Scientist: The target is a bacterial GIY-YIG nuclease family protein: MDQNMLNIGGRHFYGPYSFDEWAPPAEGGIYAILTGTGLMLNSEELLYLGISRNFADGRIGRFHYAYRSWLANSEPRGNLYIAIYPMPYASELQLALEEEKLVKLINPLCNQLHSPVMRSLFR

The starting nanobody is: EVQLVESGGGLVQPGGSLRLSCTTSTSIFSRLFMGWYRQAPGKQRELVASIFSDGYKAYADSMKGRFTISRDNARNTVFLEMNNLTTEDTAVYYCNAQDVTHRIDFGDYWGQGTQVTVSS

Modelled complex:
Amino acid sequence: MDQNMLNIGGRHFYGPYSFDEWAPPAEGGIYAILTGTGLMLNSEELLYLGISRNFADGRIGRFHYAYRSWLANSEPRGNLYIAIYPMPYASELQLALEEEKLVKLINPLCNQLHSPVMRSLFR
Amino acid sequence: EVQLVESGGGLVQPGGSLRLSCTTSTSIFSRLFMGWYRQAPGKQRELVASIFSDGYKAYADSMKGRFTISRDNARNTVFLEMNNLTTEDTAVYYCNAQDVTHRIDFGDYWGQGTQVTVSS
Repeated sequence: MDQNMLNIGGRHFYGPYSFDEWAPPAEGGIYAILTGTGLMLNSEELLYLGISRNFADGRIGRFHYAYRSWLANSEPRGNLYIAIYPMPYASELQLALEEEKLVKLINPLCNQLHSPVMRSLFR
Repeated sequence: EVQLVESGGGLVQPGGSLRLSCTTSTSIFSRLFMGWYRQAPGKQRELVASIFSDGYKAYADSMKGRFTISRDNARNTVFLEMNNLTTEDTAVYYCNAQDVTHRIDFGDYWGQGTQVTVSS
């Protein structure tokens, strides 16, 4: 398998992978949701940053609380990709702190929409 | 702090129905993202259904429209209506809540589980 890489906030993420076709590894880390043509993806097309204890647990997808916001902001609609930064030895706190650094640096649109002040899925 | 209490499990014959309930007393119920998971012996916990704070629902493909998730914000309760059950539905069913105002991928709240057994 080719190891495609993206630079997101100074970190080398694996991907981008097509959202419908990727084979998630059974490990935790940071993930990024992206949109675009898939051939020219970069950090400017980044919709959302999150953390996972296990990329393979099925929670990154249509069961995710932010999924509808990813679709609404994808271009073309439904054209979603994922990139991952595995951190298999990190504690939950370490994952949260590292992801917070990236969210502060990049401020992706869908993270803004789901901030404590702004709950698009509920309000 | 969110505490979840499941009920409604039990023994049922194939083709039967059960309604699971998940209740909490938290003041933030109306903003919680709720879900049901299940775990059969020797298997990994798997998603069954989720319900967004606005009532939008999502289901695992394998449920084939047999299961219905719903919520009653006035009673702080989420339901899972399970119809046309088979022995493959035998598992412990867990209620899950996520407060979307936190880094939620590991900040979940879980119930203790309720056993569903489908057997003749």

Where is the site?

Colleague: It spans target strands around Y31 and I51, the stretch from G58 to R68, helical E92 to E99, and the tail from L113 onward. All structures and outcomes here are computed, with each edit's effect inferred from a model of the interface. Numbering is sequential along each chain. Edited positions are the binder's, and their contact partners are the target's.

Scientist: What about N to S at position 96 and V to I at 100, in CDR3?

Colleague: The starting parent has no reliable pose, so its contacts are unknown. Predicted affinity falls, and no pose emerges to explain why.

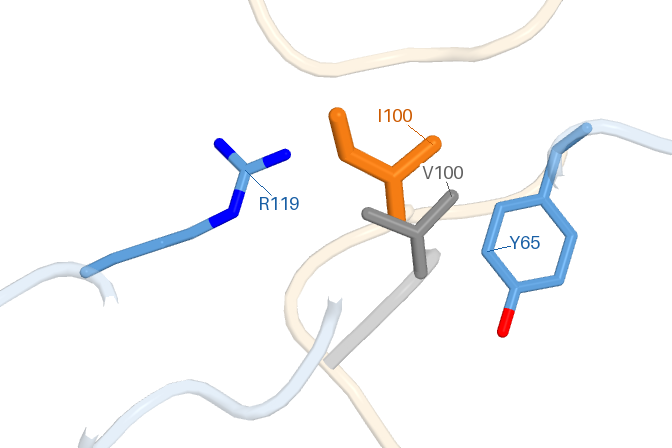
V to I at 100 near target Y65 and R119, with the old side chain gray, the new orange and the target blue. These views use one predicted model apiece and draw its polar contacts as dashes; the text counts only contacts that most of the models share.

Scientist: F to V at position 52 in CDR2, with D to V at 105 in CDR3?

Colleague: The calculation disfavors this candidate, whose placement is also uncertain.

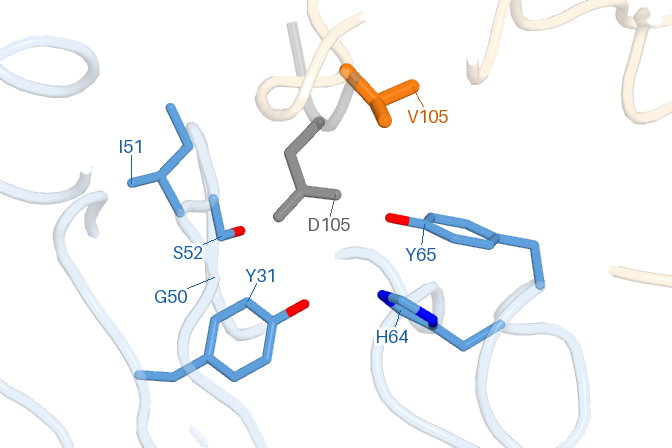
D to V at 105, with target Y31, I51 and H64.

Scientist: Y to F at position 59 and D to W at 105?

Colleague: Predicted affinity falls, again without a dependable pose.

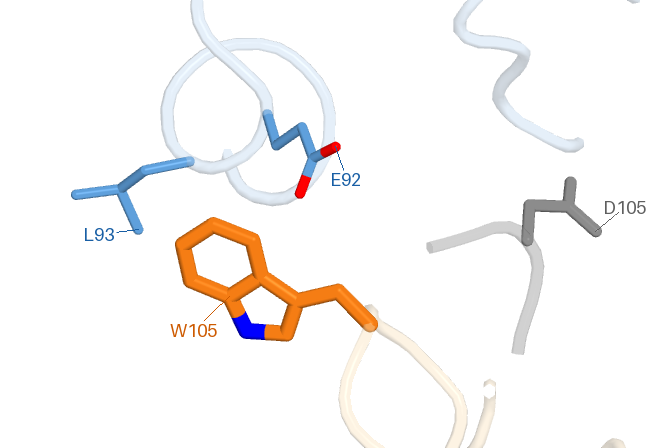
D to W at 105, with target E92 and L93.

Scientist: F to D at position 52 and T to W at 101?

Colleague: Predicted affinity is about level and the pose unresolved, so the parent stays.

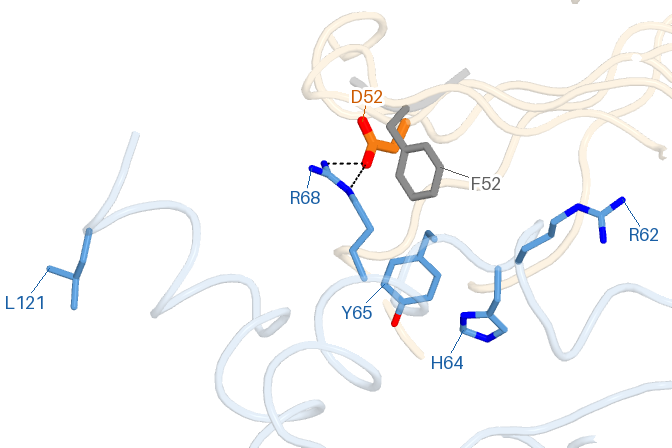
F to D at 52, with target Y65 and R68.

Scientist: T to Y at position 101 and R to Y at 103?

Colleague: Predicted affinity rises, making this the parent. A pose emerges, with Y101 against target M118 and R119, and Y103 against P116. The rings may suit those nonpolar surfaces, though neither edit is tested alone.

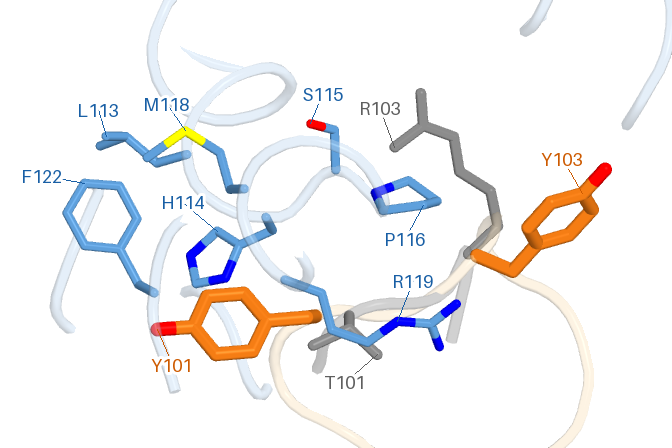
Tyrosines at 101 and 103, with target P116, M118 and R119.

Scientist: F to N at position 33, Q to E at 98, Y to T at 101 and H to D at 102?

Colleague: In the parent, F33 lies against target F63, H64 and Y65, Q98 against Y65, and Y101 against M118 and R119. H102 hydrogen-bonds to H114, backbone to backbone. The calculation strongly disfavors the candidate. Its pose becomes unreliable, perhaps because two packing rings disappear.

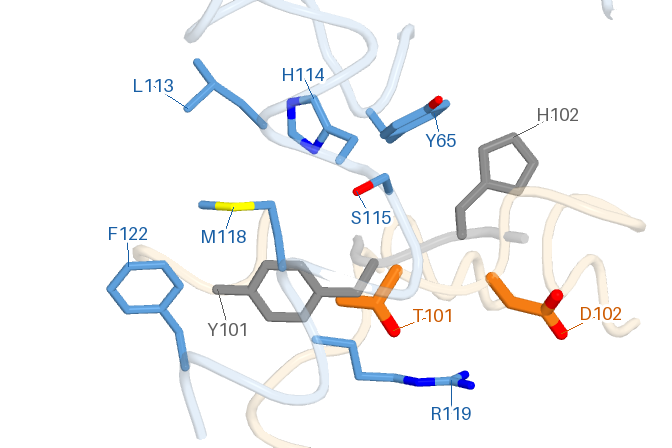
Y to T at 101 and H to D at 102, with target H114, M118 and R119.

Scientist: D to N at position 54 and Y to E at 101?

Colleague: D54 forms a salt bridge with target R68, and Y101 sits on the tail. Predicted affinity falls sharply, leaving no trustworthy pose. Losing the charge pair, the ring or both could be responsible.

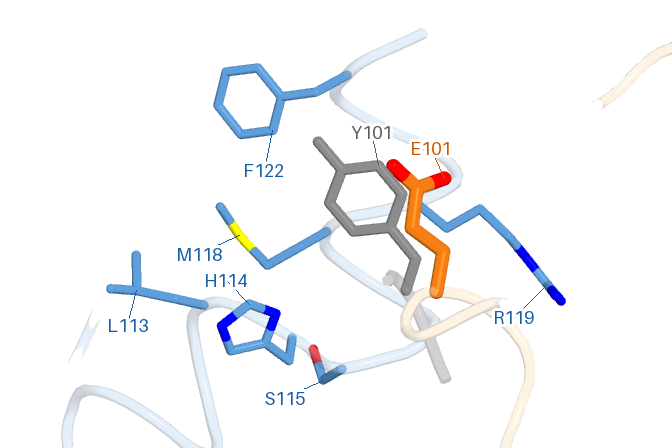
Y to E at 101, with target M118 and R119.

Scientist: R to F at position 31 in CDR1, and A to V at 58?

Colleague: R31 presses against target R119, positive beside positive, while A58 contacts R62 and F63. The calculation favors the pair, which carries forward. F31 meets R119 and F122, V58 keeps the same partners, and binder S50 gains contact with F63. Relieved repulsion and fuller packing may both contribute.

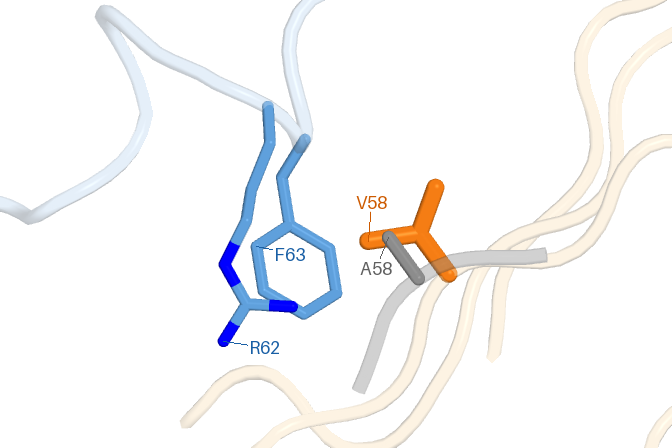
A to V at 58, with target R62 and F63.

Scientist: Q to L at position 98?

Colleague: Q98 only grazes target R59 and Y65, yet predicted affinity falls steeply. The pose turns uncertain, which such light contacts don't explain.

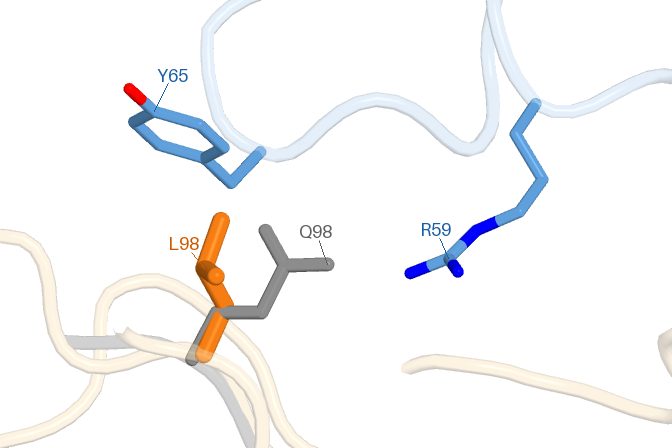
Q to L at 98, with target R59 and Y65.

Scientist: I to S at position 104?

Colleague: I104 has no consistent partner. Predicted affinity rises, and this becomes the parent. S104 brushes target I51 and E99, while binder D105 gains a hydrogen bond to Y48. The smaller, polar side chain may let the loop settle.

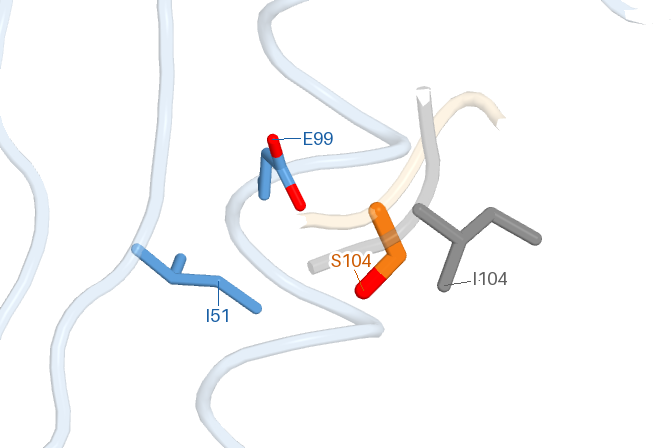
I to S at 104, with target I51 and E99.

Scientist: Q to L at position 98 with Y to G at 103?

Colleague: Q98 still grazes target R59 and Y65, and Y103 skims E99, H114 and P116. This candidate is heavily disfavored by the calculation. It has no dependable pose, and the contacts offer no clear cause.

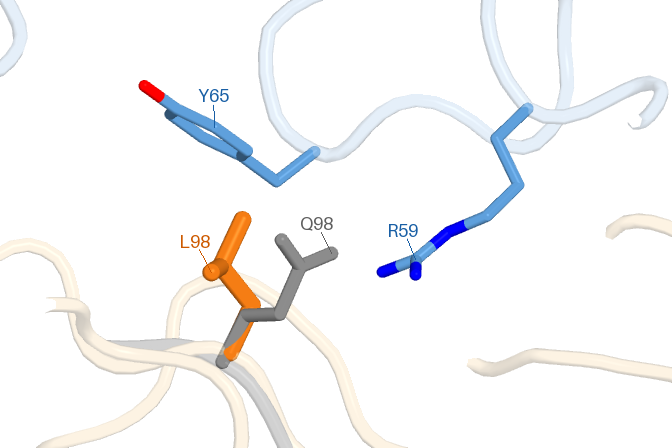
Q to L at 98, beside target R59 and Y65.

Scientist: F to M at position 52 and Y to R at 101?

Colleague: F52 rests on target Y65 and R68. Y101 contacts H114, M118, R119 and F122, with a backbone hydrogen bond to R119. Predicted affinity falls a long way. M52 keeps only Y65, and R101 just brushes P116 and R119. Binder F31 and D99 lose their hold on R119, and binder Y37 its hydrogen bond to R59. Arginine probably suits this positive tail poorly, though the edit at 52 may share the blame.

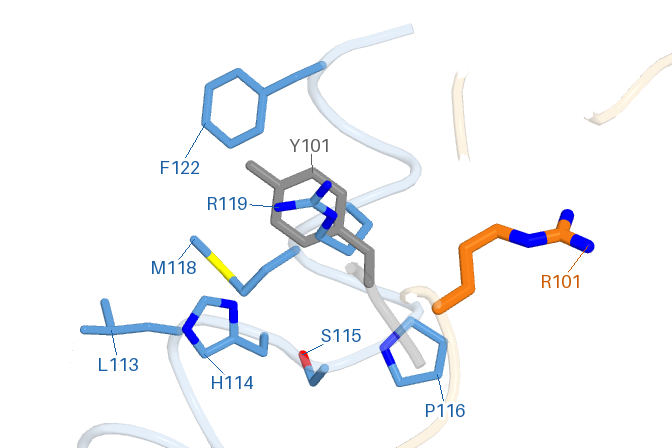
Y to R at 101, with target P116, M118 and R119.

Scientist: F to L at position 31, F to N at 33, Q to L at 98 and Y to R at 101?

Colleague: F31 and Y101 lie on the tail, F33 covers target F63 to Y65, and Q98 grazes R59 and Y65. The calculation strongly disfavors the set. L31 has no stable partner, N33 and L98 hardly reach Y65, and R101 approaches positive R123. Binder Y37, D99 and V100 lose polar links to R59, R119 and H114 respectively. Lost rings and repulsion plausibly add up.

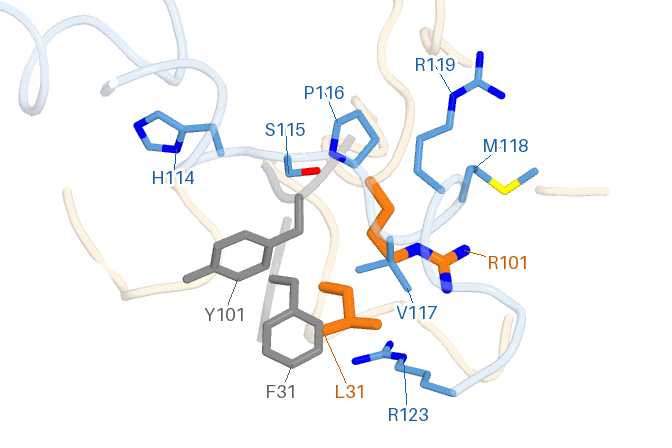
F to L at 31 and Y to R at 101, with target R119 and R123.

Scientist: F to H at position 33, Q to L at 98, Y to G at 103 and G to S at 107?

Colleague: F33 covers target F63 to Y65, Q98 and Y103 make their light contacts, and G107 has no steady partner. Predicted affinity rises, and all four edits enter the parent. H33 hydrogen-bonds to the F63 backbone, and both H33 and L98 pack against Y65. G103 takes over the backbone bond to H114 from binder H102, while S107 stays unengaged. The edits at 98 and 103 were disfavored without the other two, so H33, S107 or both change their effect. Histidine's combination of ring and hydrogen bond is a plausible reason.

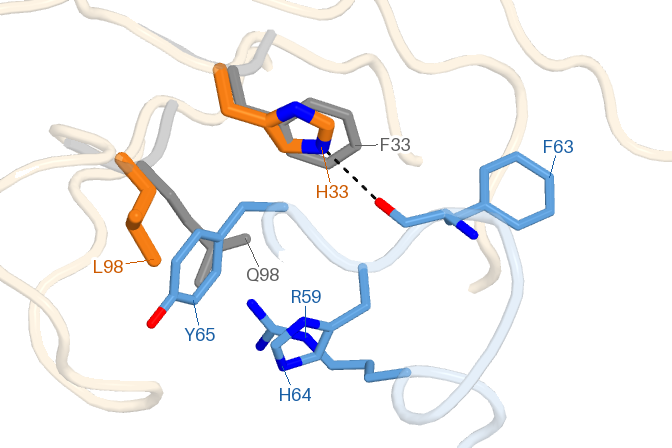
F to H at 33 and Q to L at 98, with target F63 and Y65.

Scientist: F to Q at position 52 and Y to L at 59?

Colleague: F52 rests on target Y65 and R68, and Y59 makes a backbone hydrogen bond to R62. Predicted affinity falls markedly, and the pose becomes doubtful. Either ring may help seat CDR2.

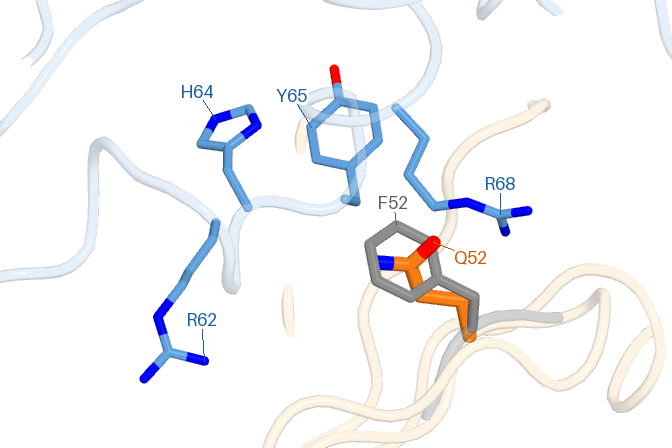
F to Q at 52, with target Y65 and R68.

Scientist: V to P at position 100 and S to I at 104?

Colleague: V100 contacts target Y65 and makes a backbone hydrogen bond to H114, while S104 brushes I51 and Y65. The calculation disfavors this by a wide margin. P100 keeps both contacts and I104 skims Y65 and E99, but binder H33 loses its bond to F63 and binder F52 leaves Y65. Proline's rigidity or isoleucine's bulk may shift the fit.

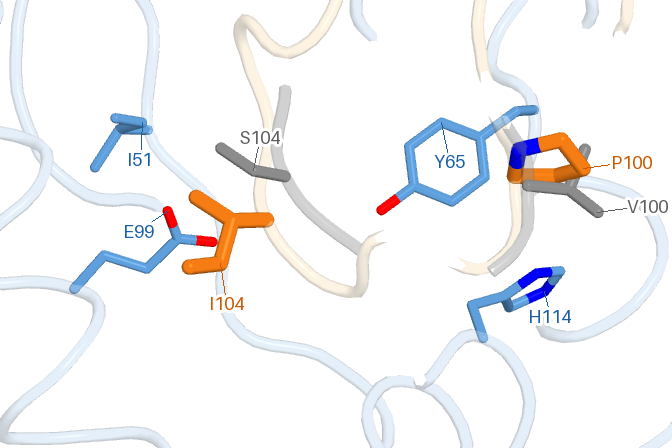
V to P at 100 and S to I at 104, with target I51, Y65 and H114.

Scientist: K to T at position 57?

Colleague: K57 has no lasting target contact. Predicted affinity is essentially unchanged, so the parent stays. T57 finds no partner either, which probably explains the indifference.

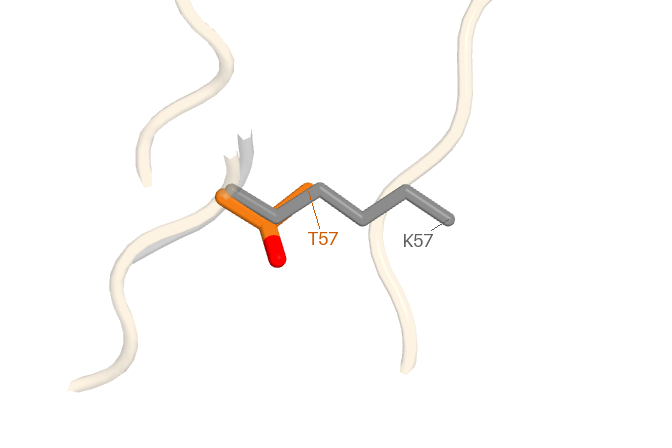
K to T at 57, with no target residue close enough to draw.

Scientist: Which design is best overall?

Colleague: The one carrying F31, H33, V58, L98, Y101, G103, S104 and S107. Its modelled interface is confident, and its predicted affinity is far above the start's: EVQLVESGGGLVQPGGSLRLSCTTSTSIFSFLHMGWYRQAPGKQRELVASIFSDGYKVYADSMKGRFTISRDNARNTVFLEMNNLTTEDTAVYYCNALDVYHGSDFSDYWGQGTQVTVSS

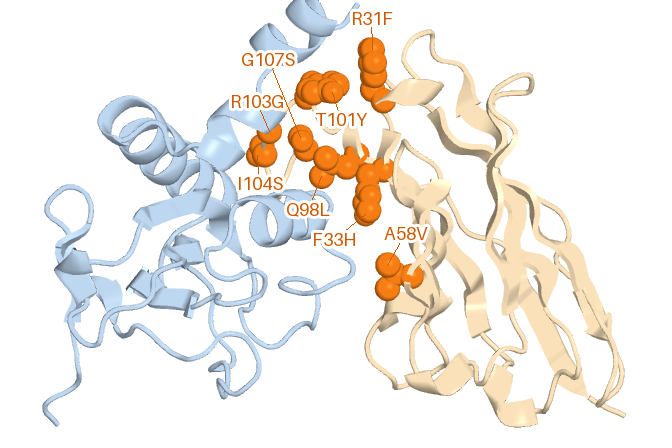
The final complex, with the target pale blue, the binder pale orange and changed side chains as orange spheres.

Scientist: So what does this target want?

Colleague: The predictions favor aromatic rings at binder positions 31 and 101 against the tail around R119. Target Y65 is surrounded by binder H33, F52, L98 and V100, while V58 covers R62 and F63. Small residues suit 103 and 104 in this setting, with G103 bonding to the H114 backbone.

In the final model, binder D54, D61, D99 and D108 pair with target R68, R62, R119 and R59 respectively. Binder D105 hydrogen-bonds to Y31, Y48 and H64, and binder F106 packs between the I51 to R53 stretch and E92 and L95. None of these is tested alone.

The predictions argue against positive charge facing the tail, removing the rings at 52 or 101, isoleucine at 104, and leucine at 98 without its accompanying edits. Most of these preferences come from grouped edits, so they may depend on their neighbours.